# Shaping an antibody against a KTSC domain protein

The starting design is an antibody Fv that lays its long CDR-H3 loop along a strand of the target, a KTSC domain-containing protein from an unclassified Mesorhizobium. All structures and binding outcomes here are predictions, with no measured affinities behind them.

Target sequence: MPSTSIRKMEYDLDRRTLSVWFVASGKRYEFEGVPPETFAAFRAAFAKGRYFNDHIRNNFRYRLVASDSDPG

Starting design: VH: QVQLVQSGAEVKKPGASVKVSCKASGYTSTGVNIHWVRQAPGQGLEWMGTIVISNGRTNYAQKFQGRVSMTRDTSTSTVYMELSSLRYEDTAVYYCARDLSYDPRRRTYTFFYALYYWGQGTLVTVSS VL: QSVLTQPASVSGSPGQSITISCTGTSSDVEILGYMSWYQQHPGKAPKLMIYEASKRPSGVSSRFSGSKSGNTASLTISGLQAEDEADYYCFSNGGDGDYVFGGGTKLTVL

Here is the predicted structure of the unmutated complex.
Amino acid sequence: MPSTSIRKMEYDLDRRTLSVWFVASGKRYEFEGVPPETFAAFRAAFAKGRYFNDHIRNNFRYRLVASDSDPG
Amino acid sequence: QVQLVQSGAEVKKPGASVKVSCKASGYTSTGVNIHWVRQAPGQGLEWMGTIVISNGRTNYAQKFQGRVSMTRDTSTSTVYMELSSLRYEDTAVYYCARDLSYDPRRRTYTFFYALYYWGQGTLVTVSS
Amino acid sequence: QSVLTQPASVSGSPGQSITISCTGTSSDVEILGYMSWYQQHPGKAPKLMIYEASKRPSGVSSRFSGSKSGNTASLTISGLQAEDEADYYCFSNGGDGDYVFGGGTKLTVL
Repeated sequence: MPSTSIRKMEYDLDRRTLSVWFVASGKRYEFEGVPPETFAAFRAAFAKGRYFNDHIRNNFRYRLVASDSDPG
Repeated sequence: QVQLVQSGAEVKKPGASVKVSCKASGYTSTGVNIHWVRQAPGQGLEWMGTIVISNGRTNYAQKFQGRVSMTRDTSTSTVYMELSSLRYEDTAVYYCARDLSYDPRRRTYTFFYALYYWGQGTLVTVSS
Repeated sequence: QSVLTQPASVSGSPGQSITISCTGTSSDVEILGYMSWYQQHPGKAPKLMIYEASKRPSGVSSRFSGSKSGNTASLTISGLQAEDEADYYCFSNGGDGDYVFGGGTKLTVL
């Protein structure tokens, strides 16, 4: 898992899938089964890197997305 | 798509309060943060604060701490900014803006550190 | 809180390219990755032109580009047109949940 400075988030409501792009690597990680209220809390956190480490990183299955393109 | 519609212009006396509303039309959901930004005549943009709609948490610019209150009504997708103890220098256009975009076809939310949607602005004039 | 410094004004002739700078302190290196730029015509709400320092939202002309180097972000407008005459603001997350605008730059097209 790369550094915790977060560049961007994307949340798919129907699939409950959270994508997180990290600043240092530019890489996108996709987290499965994330409840909408967890995305809302993550989004609302003022210290997003700390929230990620405390509540996301080790609580959901995830994968590195092979294509790191940033939809624009 | 998403639009932010604000309440109409207001004229207030010094010492009074003003409450400006900002309603999101189209789809809105939990996780949306609304920012308030003002602009005095002939001046630049000034960030006032942010409200998180899902839980009502707020973060105010230090300049406004103690005079500003931001609230929300999730049932109507509306946020409010109230500024109290008005002074002549509070005369400005007040904007709401949001930093979360939504794609209703994909039902996908995207956050980046930018203000993508803006309300039309509400002129508040403070005069005796 | 971080301060973002812009020139008060810039000018150019139709067809030229111009660049507007936005400079933070040396401690603002991470903030430059979050930089966005807004165009504002008189009497109108600001419009997002560039986000994440260099990305254009859908519907924004490719004449607008953004870049960063060191502690400075730049907005470049190529092929300058009369309708580009407006105020331009940089904006970023200032840390700890605060946000900050630059002072604004008035672009005049001569």

Binder residues carry H: for the heavy chain or L: for the light chain, and unprefixed residues belong to the target. Numbering runs sequentially along each chain.

H:Tyr109 and H:Phe111 form backbone hydrogen bonds with Tyr11 and Met9. Around this pairing, salt bridges link H:Arg106 to Glu10, H:Arg107 to Asp14 and H:Asp99 to the helical Arg43. CDR-H2 rests against Ala44 and Phe46, while the light chain reaches Arg7 and Val23.

## H:G31M, H:N33L, H:R106L and H:T108Y

What happens when the heavy-chain loops become more hydrophobic? The variant ranks far lower than the start. H:Gly31 and H:Asn33 originally meet Arg43, while H:Arg106 and H:Thr108 meet Glu10. Leucine cannot keep the salt bridge to Glu10, a plausible cost, but the variant has no reliable pose in which to check.

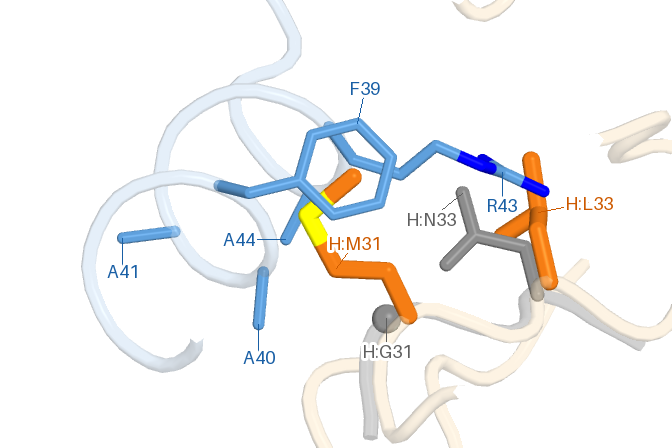
H:G31M and H:N33L are overlaid on the earlier pose near Ala40, Arg43 and Ala44, with old side chains gray, new ones orange and target residues blue. Each close-up shows one of several predicted models, with close polar atoms joined by dashes; only those that persist from model to model count as bonds in the text.

## H:N59D, H:Y113E, L:Y51S and L:G97L

How does a more acidic binder with fewer tyrosines fare? The modelled interaction gets weaker. In the start, H:Asn59 and L:Gly97 border Phe46, H:Tyr113 grazes Ile6, Arg7 and Lys48, and L:Tyr51 brushes Gly72. Losing aromatic surface may matter, though the new contacts are uncertain.

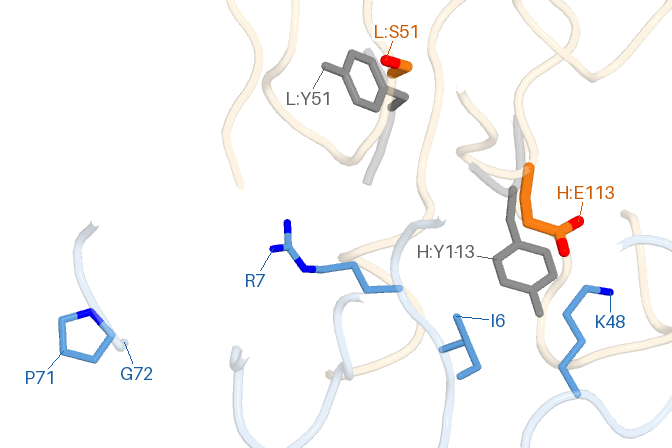
H:Y113E and L:Y51S appear with Ile6, Arg7, Lys48 and Gly72.

## H:V52T, L:P57V and L:D96F

What comes of adding polarity to CDR-H2 and hydrophobic side chains to the light chain? The predicted effect is negative, and the pose is unresolved. Threonine puts a hydroxyl where H:Val52 meets Ala44, perhaps a poor match for alanine's methyl group. Neither light-chain position has a steady target partner beforehand.

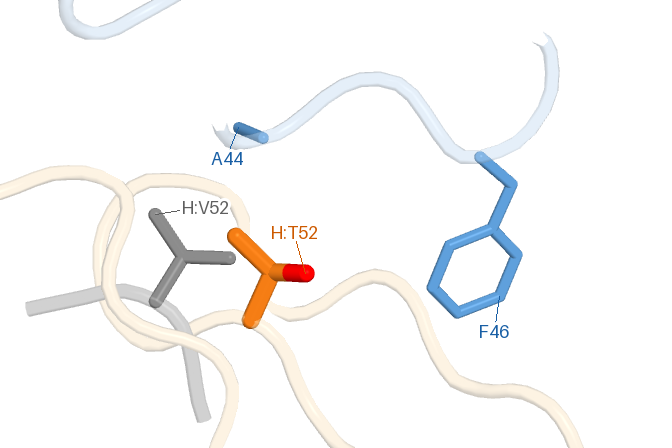
H:V52T is shown beside Ala44 and Phe46.

## H:R57S, H:D99E, H:F112L and L:G97R

Does rearranging the charged side chains make a difference? This set is predicted to impair binding severely. Serine shortens the side chain that lies against Phe46, and glutamate lengthens the acid paired with Arg43. Salt bridges depend on reach as well as charge, but without a dependable structure no single mutation can be blamed.

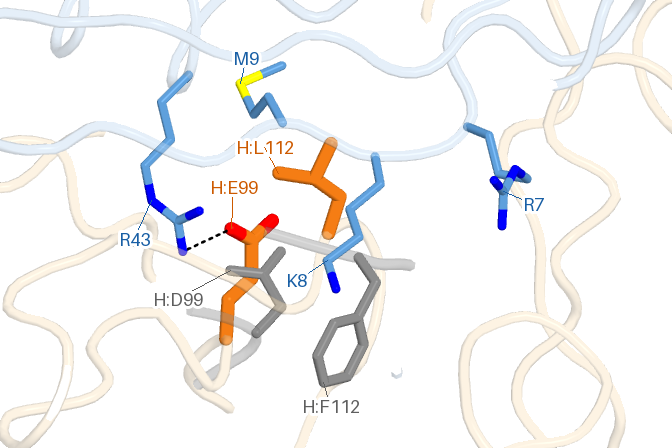
H:F112L and H:D99E appear with Arg7, Lys8, Met9 and Arg43.

## H:G31Y, L:Y51R and L:D96N

What does a ring in CDR-H1 do alongside a more positive light chain? The variant ranks far higher and becomes the running best. H:Tyr31 keeps glycine's backbone hydrogen bond to Arg43 and adds contact with Pro36. Aromatic rings sit well against proline, so this may contribute, although the mutations are not separated. L:Arg51 only skims Gly72, as tyrosine does, and L:Asn96 just reaches Phe46.

Elsewhere, H:Arg106 gains Pro71 and H:Thr108 gains Tyr11 and Asp12, while H:Arg107 loses its backbone bond with Leu13 and its packing against Asp14.

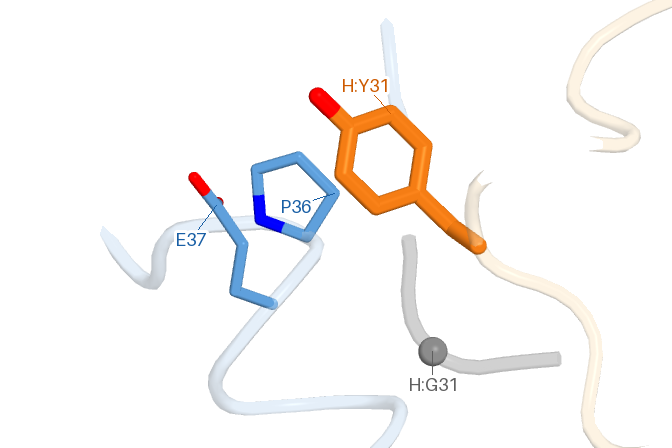
H:G31Y is shown near Pro36 and Glu37, with the old binder overlaid on the new pose.

## H:R106K, H:T108V, L:Y34F and L:G95D

How do mostly conservative swaps play out? They are predicted to stabilize the complex, and all are carried forward. H:Lys106 retains the Glu10 salt bridge and Pro71 contact. H:Val108 lies along Glu10, Tyr11 and Asp12 as threonine does, and its branched shape suits an extended strand.

L:Phe34 gives up a hydrogen bond to the Ile6 backbone and contact with Arg7, resting against Ile6 and Val23. L:Asp95 finds no steady partner, while H:Thr110 gains Glu10. The benefit may be spread over several small adjustments.

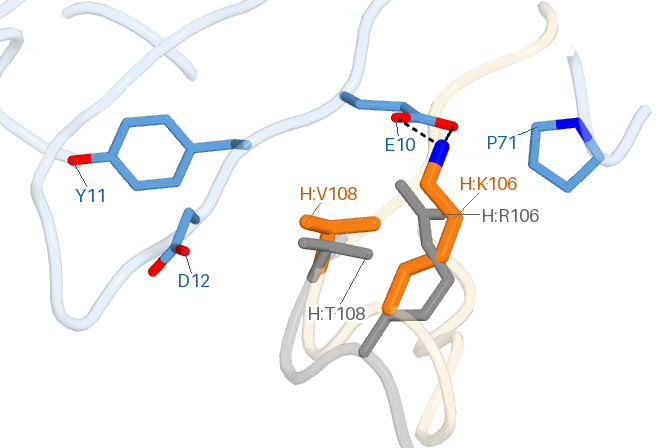
H:T108V and H:R106K appear with Glu10, Tyr11, Asp12 and Pro71.

## H:K106Y, L:G33Y and L:N96F

What if more aromatic rings are added? The ranking is essentially unchanged, so the running best stays. H:Tyr106 loses lysine's contacts with Glu10 and Pro71, whereas L:Tyr33 newly reaches Arg7 and Val23, and H:Asn33 settles against Ala40. L:Phe96 remains at the fringe of Phe46. Gains and losses may cancel.

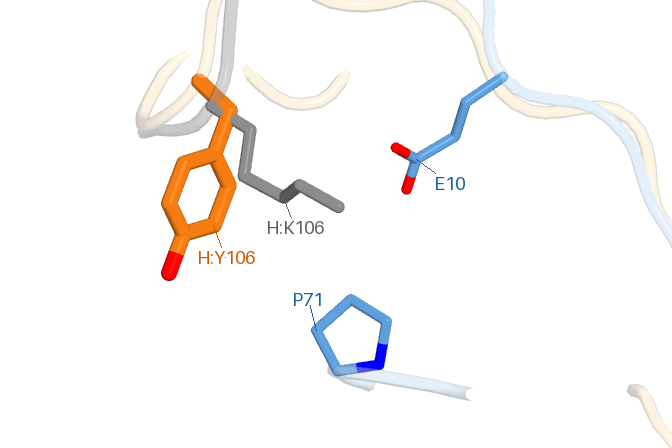
H:K106Y is shown with Glu10 and Pro71.

## H:Y31E, H:K106Y, L:N93E and L:D98N

How does the design respond to new glutamates? The modelled interaction gets much weaker, with no trustworthy pose. Glutamate replaces the H:Tyr31 ring, which lies against Leu13 and Pro36 in the running best, and a charge probably suits that nonpolar patch poorly. The lysine paired with Glu10 also goes. The light-chain mutations alter only marginal contacts with Lys48 and Phe46.

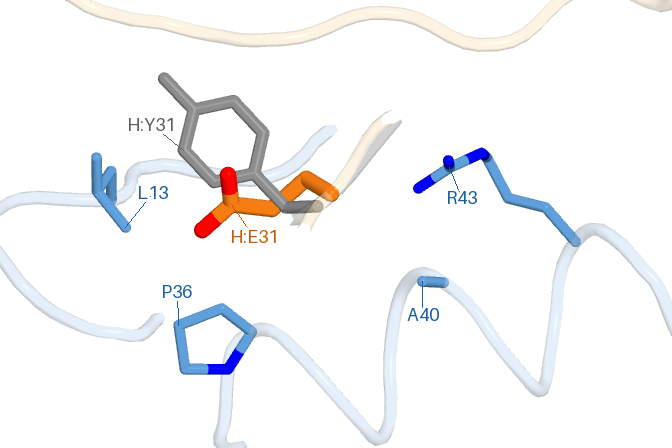
H:Y31E appears among Leu13, Pro36, Ala40 and Arg43.

## H:Y31F, H:V108N and H:Y113V

What follows from trimming tyrosines and exchanging a valine for asparagine? The predicted effect is strongly negative, and the binder cannot be placed reliably. In the running best, H:Tyr113 hydrogen-bonds to the Ile6 backbone and fits against Ile6, Arg7 and Lys48, a span probably beyond valine. The hydroxyl lost from H:Tyr31 or the more polar replacement for H:Val108 could also contribute.

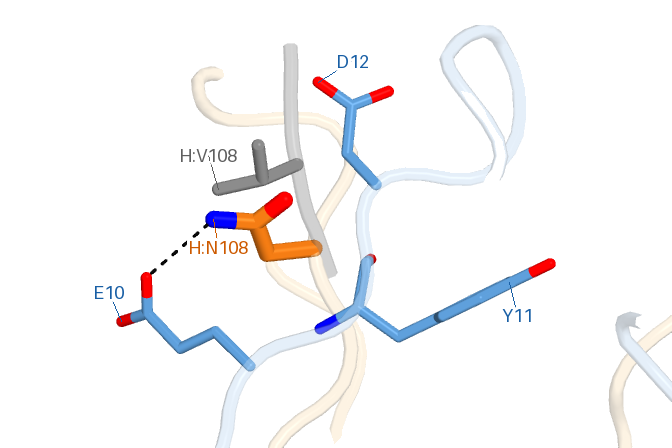
H:V108N is shown along Glu10, Tyr11 and Asp12.

## H:Y31T, H:Y109R and H:Y113N

What is the effect of replacing tyrosines with nonaromatic polar residues? It is predicted to destabilize the complex greatly. H:Tyr31 and H:Tyr109 both cover Leu13, and H:Tyr113 sits by Ile6. Arginine could in principle keep the backbone bond with Tyr11, so lost ring packing is a likelier explanation, though the new arrangement is unknown.

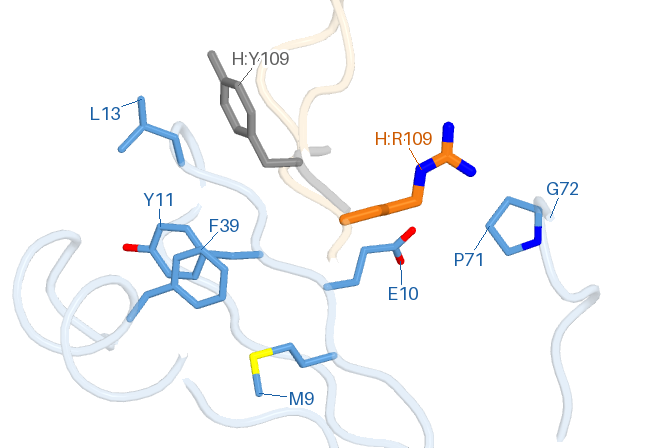
H:Y109R appears with Met9, Glu10, Tyr11, Leu13 and Phe39.

## H:K106P, L:R51Y and L:G97D

Where does a shift away from positive charge lead? The variant ranks far lower. L:Asp97 does form a salt bridge with Lys48, where glycine only brushes Phe46. However, H:Pro106 loses Glu10 and Pro71, and L:Tyr51 loses the hydrogen bond that arginine makes to the Gly72 backbone in the running best.

H:Tyr31 also trades Leu13 and Pro36 for Ala40, and H:Asn33 loses its bond to Ala40, while CDR-H2 gains contact with Ala44. The new contacts apparently cannot repay these losses.

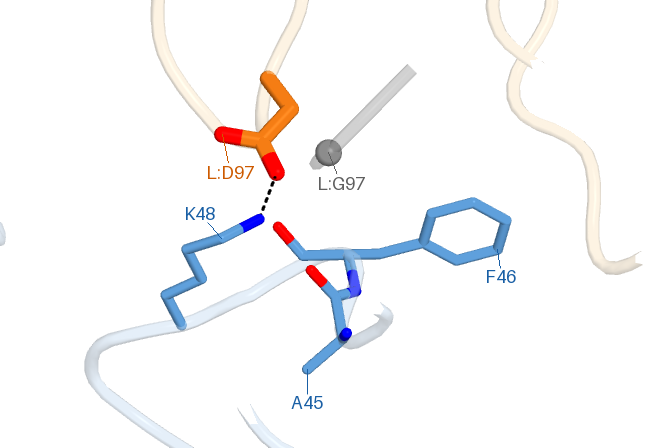
L:G97D is shown near Ala45, Phe46 and Lys48.

## H:N33D, H:S54R and H:Y109T

How do new charges combine with a smaller CDR-H3 residue? Predicted binding is badly impaired, leaving no clear pose. H:Asn33 hydrogen-bonds to the Ala40 backbone, and aspartate lacks its donor group. Threonine may fall short of Leu13, which H:Tyr109 covers, and arginine adds bulk where H:Ser54 skirts Glu37 and Ala40.

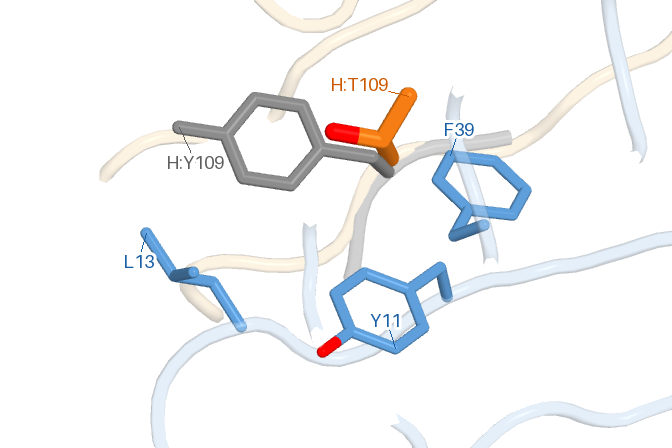
H:Y109T appears with Tyr11, Leu13 and Phe39.

## H:Y31G, H:V32A, H:Y102I and L:R51Y

What happens when two starting residues return alongside two new ones? The modelled interaction weakens sharply, and its geometry is uncertain. The reversions remove the ring against Leu13 and Pro36 and the arginine bonded to Gly72. H:Val32 and H:Tyr102 have little or no target contact, which points toward the reversions, though loop shape could also change.

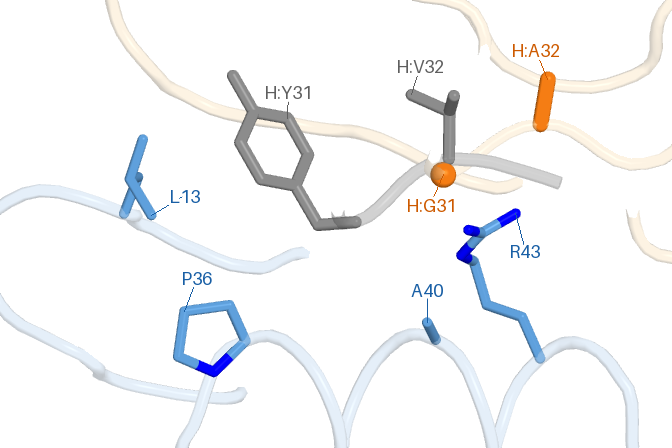
H:Y31G and H:V32A are shown with Leu13, Pro36, Ala40 and Arg43.

## H:Y31F, H:Y109S, H:F111M and L:K55E

What results from altering aromatic residues and reversing a charge? This variant ranks far below the running best and has no convincing pose. H:Phe111 normally nestles among Met9, Arg43 and Lys48, a space flexible methionine may fill less well. Serine removes a ring from Leu13, H:Tyr31 loses its hydroxyl, and glutamate replaces the lysine beside Gly72. Their separate costs are unknown.

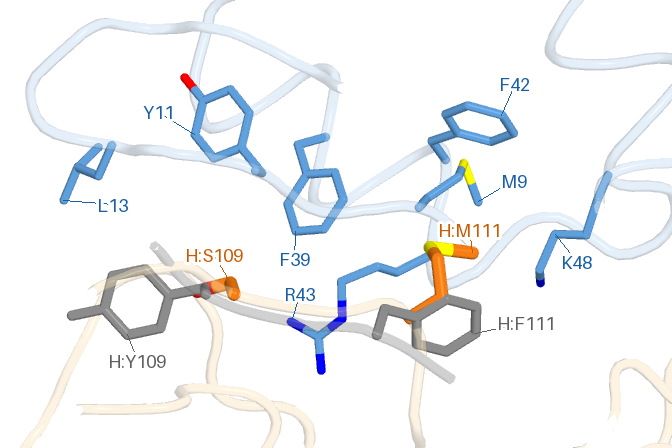
H:F111M and H:Y109S appear among Met9, Tyr11, Leu13, Phe39, Arg43 and Lys48.

## H:Y113D

What does this mutation do alone? It is predicted to destabilize the complex severely. No reliable pose remains, but here the responsible mutation is clear. Aspartate has neither tyrosine's broad surface for Ile6, Arg7 and Lys48 nor its hydroxyl for hydrogen bonding. Despite the positive charges nearby, the site seems to prefer a ring, consistent with the lower-ranked variants carrying glutamate, valine or asparagine here.

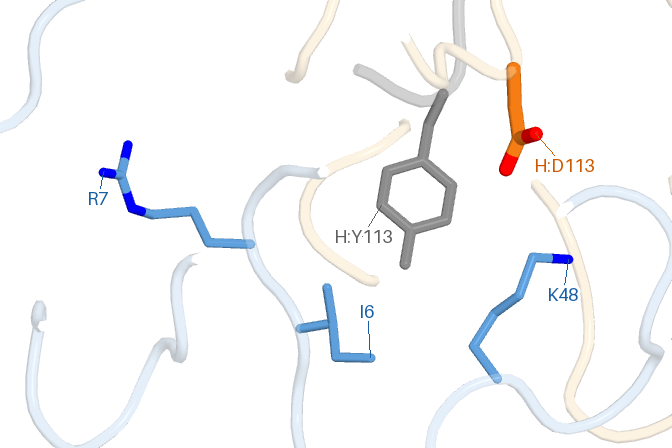
H:Y113D is shown with Ile6, Arg7 and Lys48.

## L:G97R

What does arginine alone do in CDR-L3? It is predicted to improve binding and joins the running best. Like glycine, L:Arg97 only grazes Phe46, so its own contacts do not explain the gain. The effect may be indirect: L:Asp95 now hydrogen-bonds to the Lys48 backbone, L:Phe34 reaches Arg7, and H:Asn33 rests against Ala40. The same mutation appears earlier in a much lower-ranked variant, showing how little a combination can reveal about each member.

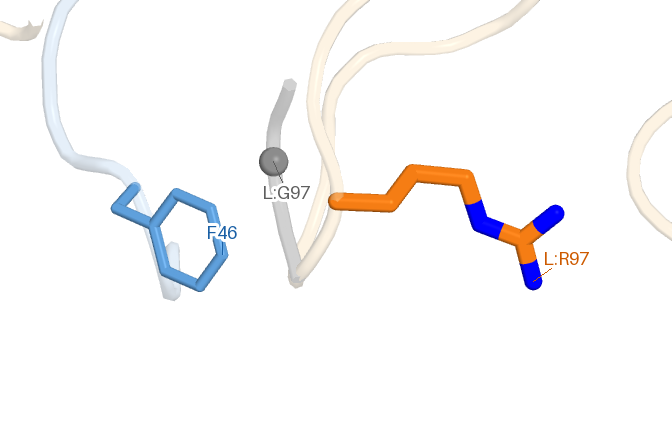
L:G97R appears beside Phe46, with the old binder overlaid on the new pose.

## H:L100Y, L:E52D and L:Y99D

How does a bulkier CDR-H3 fare with new light-chain aspartates? The predicted effect is large and negative, so the running best stands. H:Leu100 fits against Phe39 and Arg43, where tyrosine may be too big. Shortening L:Glu52 keeps a negative charge at a position near Asp70, and L:Tyr99 loses a ring that lightly meets Lys48. With the pose unresolved, the cause remains open.

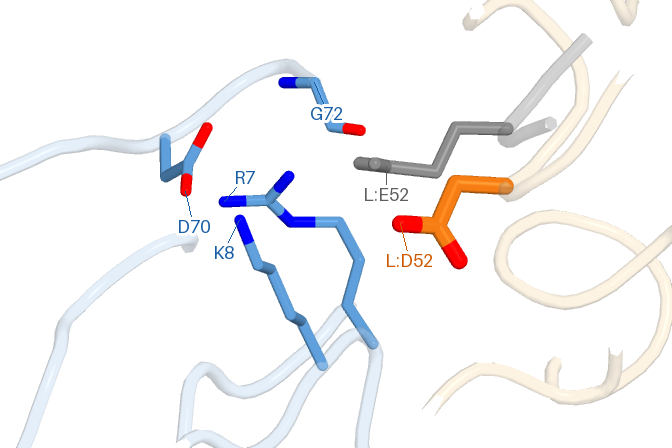
L:E52D is shown with Arg7, Lys8, Asp70 and Gly72.

## The resulting design and what the target favors

The best design overall ranks far higher than the start and has a confidently predicted interface. It carries H:G31Y, H:R106K, H:T108V, L:Y34F, L:Y51R, L:G95D, L:D96N and L:G97R.

Final design: VH: QVQLVQSGAEVKKPGASVKVSCKASGYTSTYVNIHWVRQAPGQGLEWMGTIVISNGRTNYAQKFQGRVSMTRDTSTSTVYMELSSLRYEDTAVYYCARDLSYDPRKRVYTFFYALYYWGQGTLVTVSS VL: QSVLTQPASVSGSPGQSITISCTGTSSDVEILGFMSWYQQHPGKAPKLMIREASKRPSGVSSRFSGSKSGNTASLTISGLQAEDEADYYCFSNGDNRDYVFGGGTKLTVL

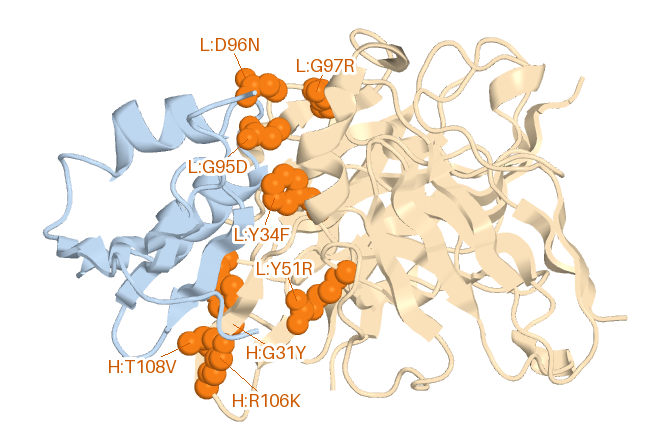
The whole final complex shows the target in pale blue and the binder in pale orange, with side chains that differ from the start as orange spheres.

The predictions favor a CDR-H3 that pairs its backbone with Met9 and Tyr11 and presents rings at H:Tyr109, H:Phe111 and H:Tyr113. The evidence is most direct for H:Tyr113, since the others change only in combinations. Compact H:Val108 suits the strand, H:Leu100 fits the helix, and H:Tyr31 covers Leu13 and Pro36.

Around that core, the favored designs keep a positive side chain at H:106 for Glu10, H:Arg107 for Asp14, H:Asp99 for Arg43 and a hydrogen-bond donor at H:33 for Ala40. In the light chain, the predictions favor a ring at L:34, arginine at L:51 and L:97, and a CDR-L3 that follows the target from Phe46 to Lys48. They argue against replacing interface rings with small or charged residues, and against adding an acid merely because a target lysine or arginine lies nearby.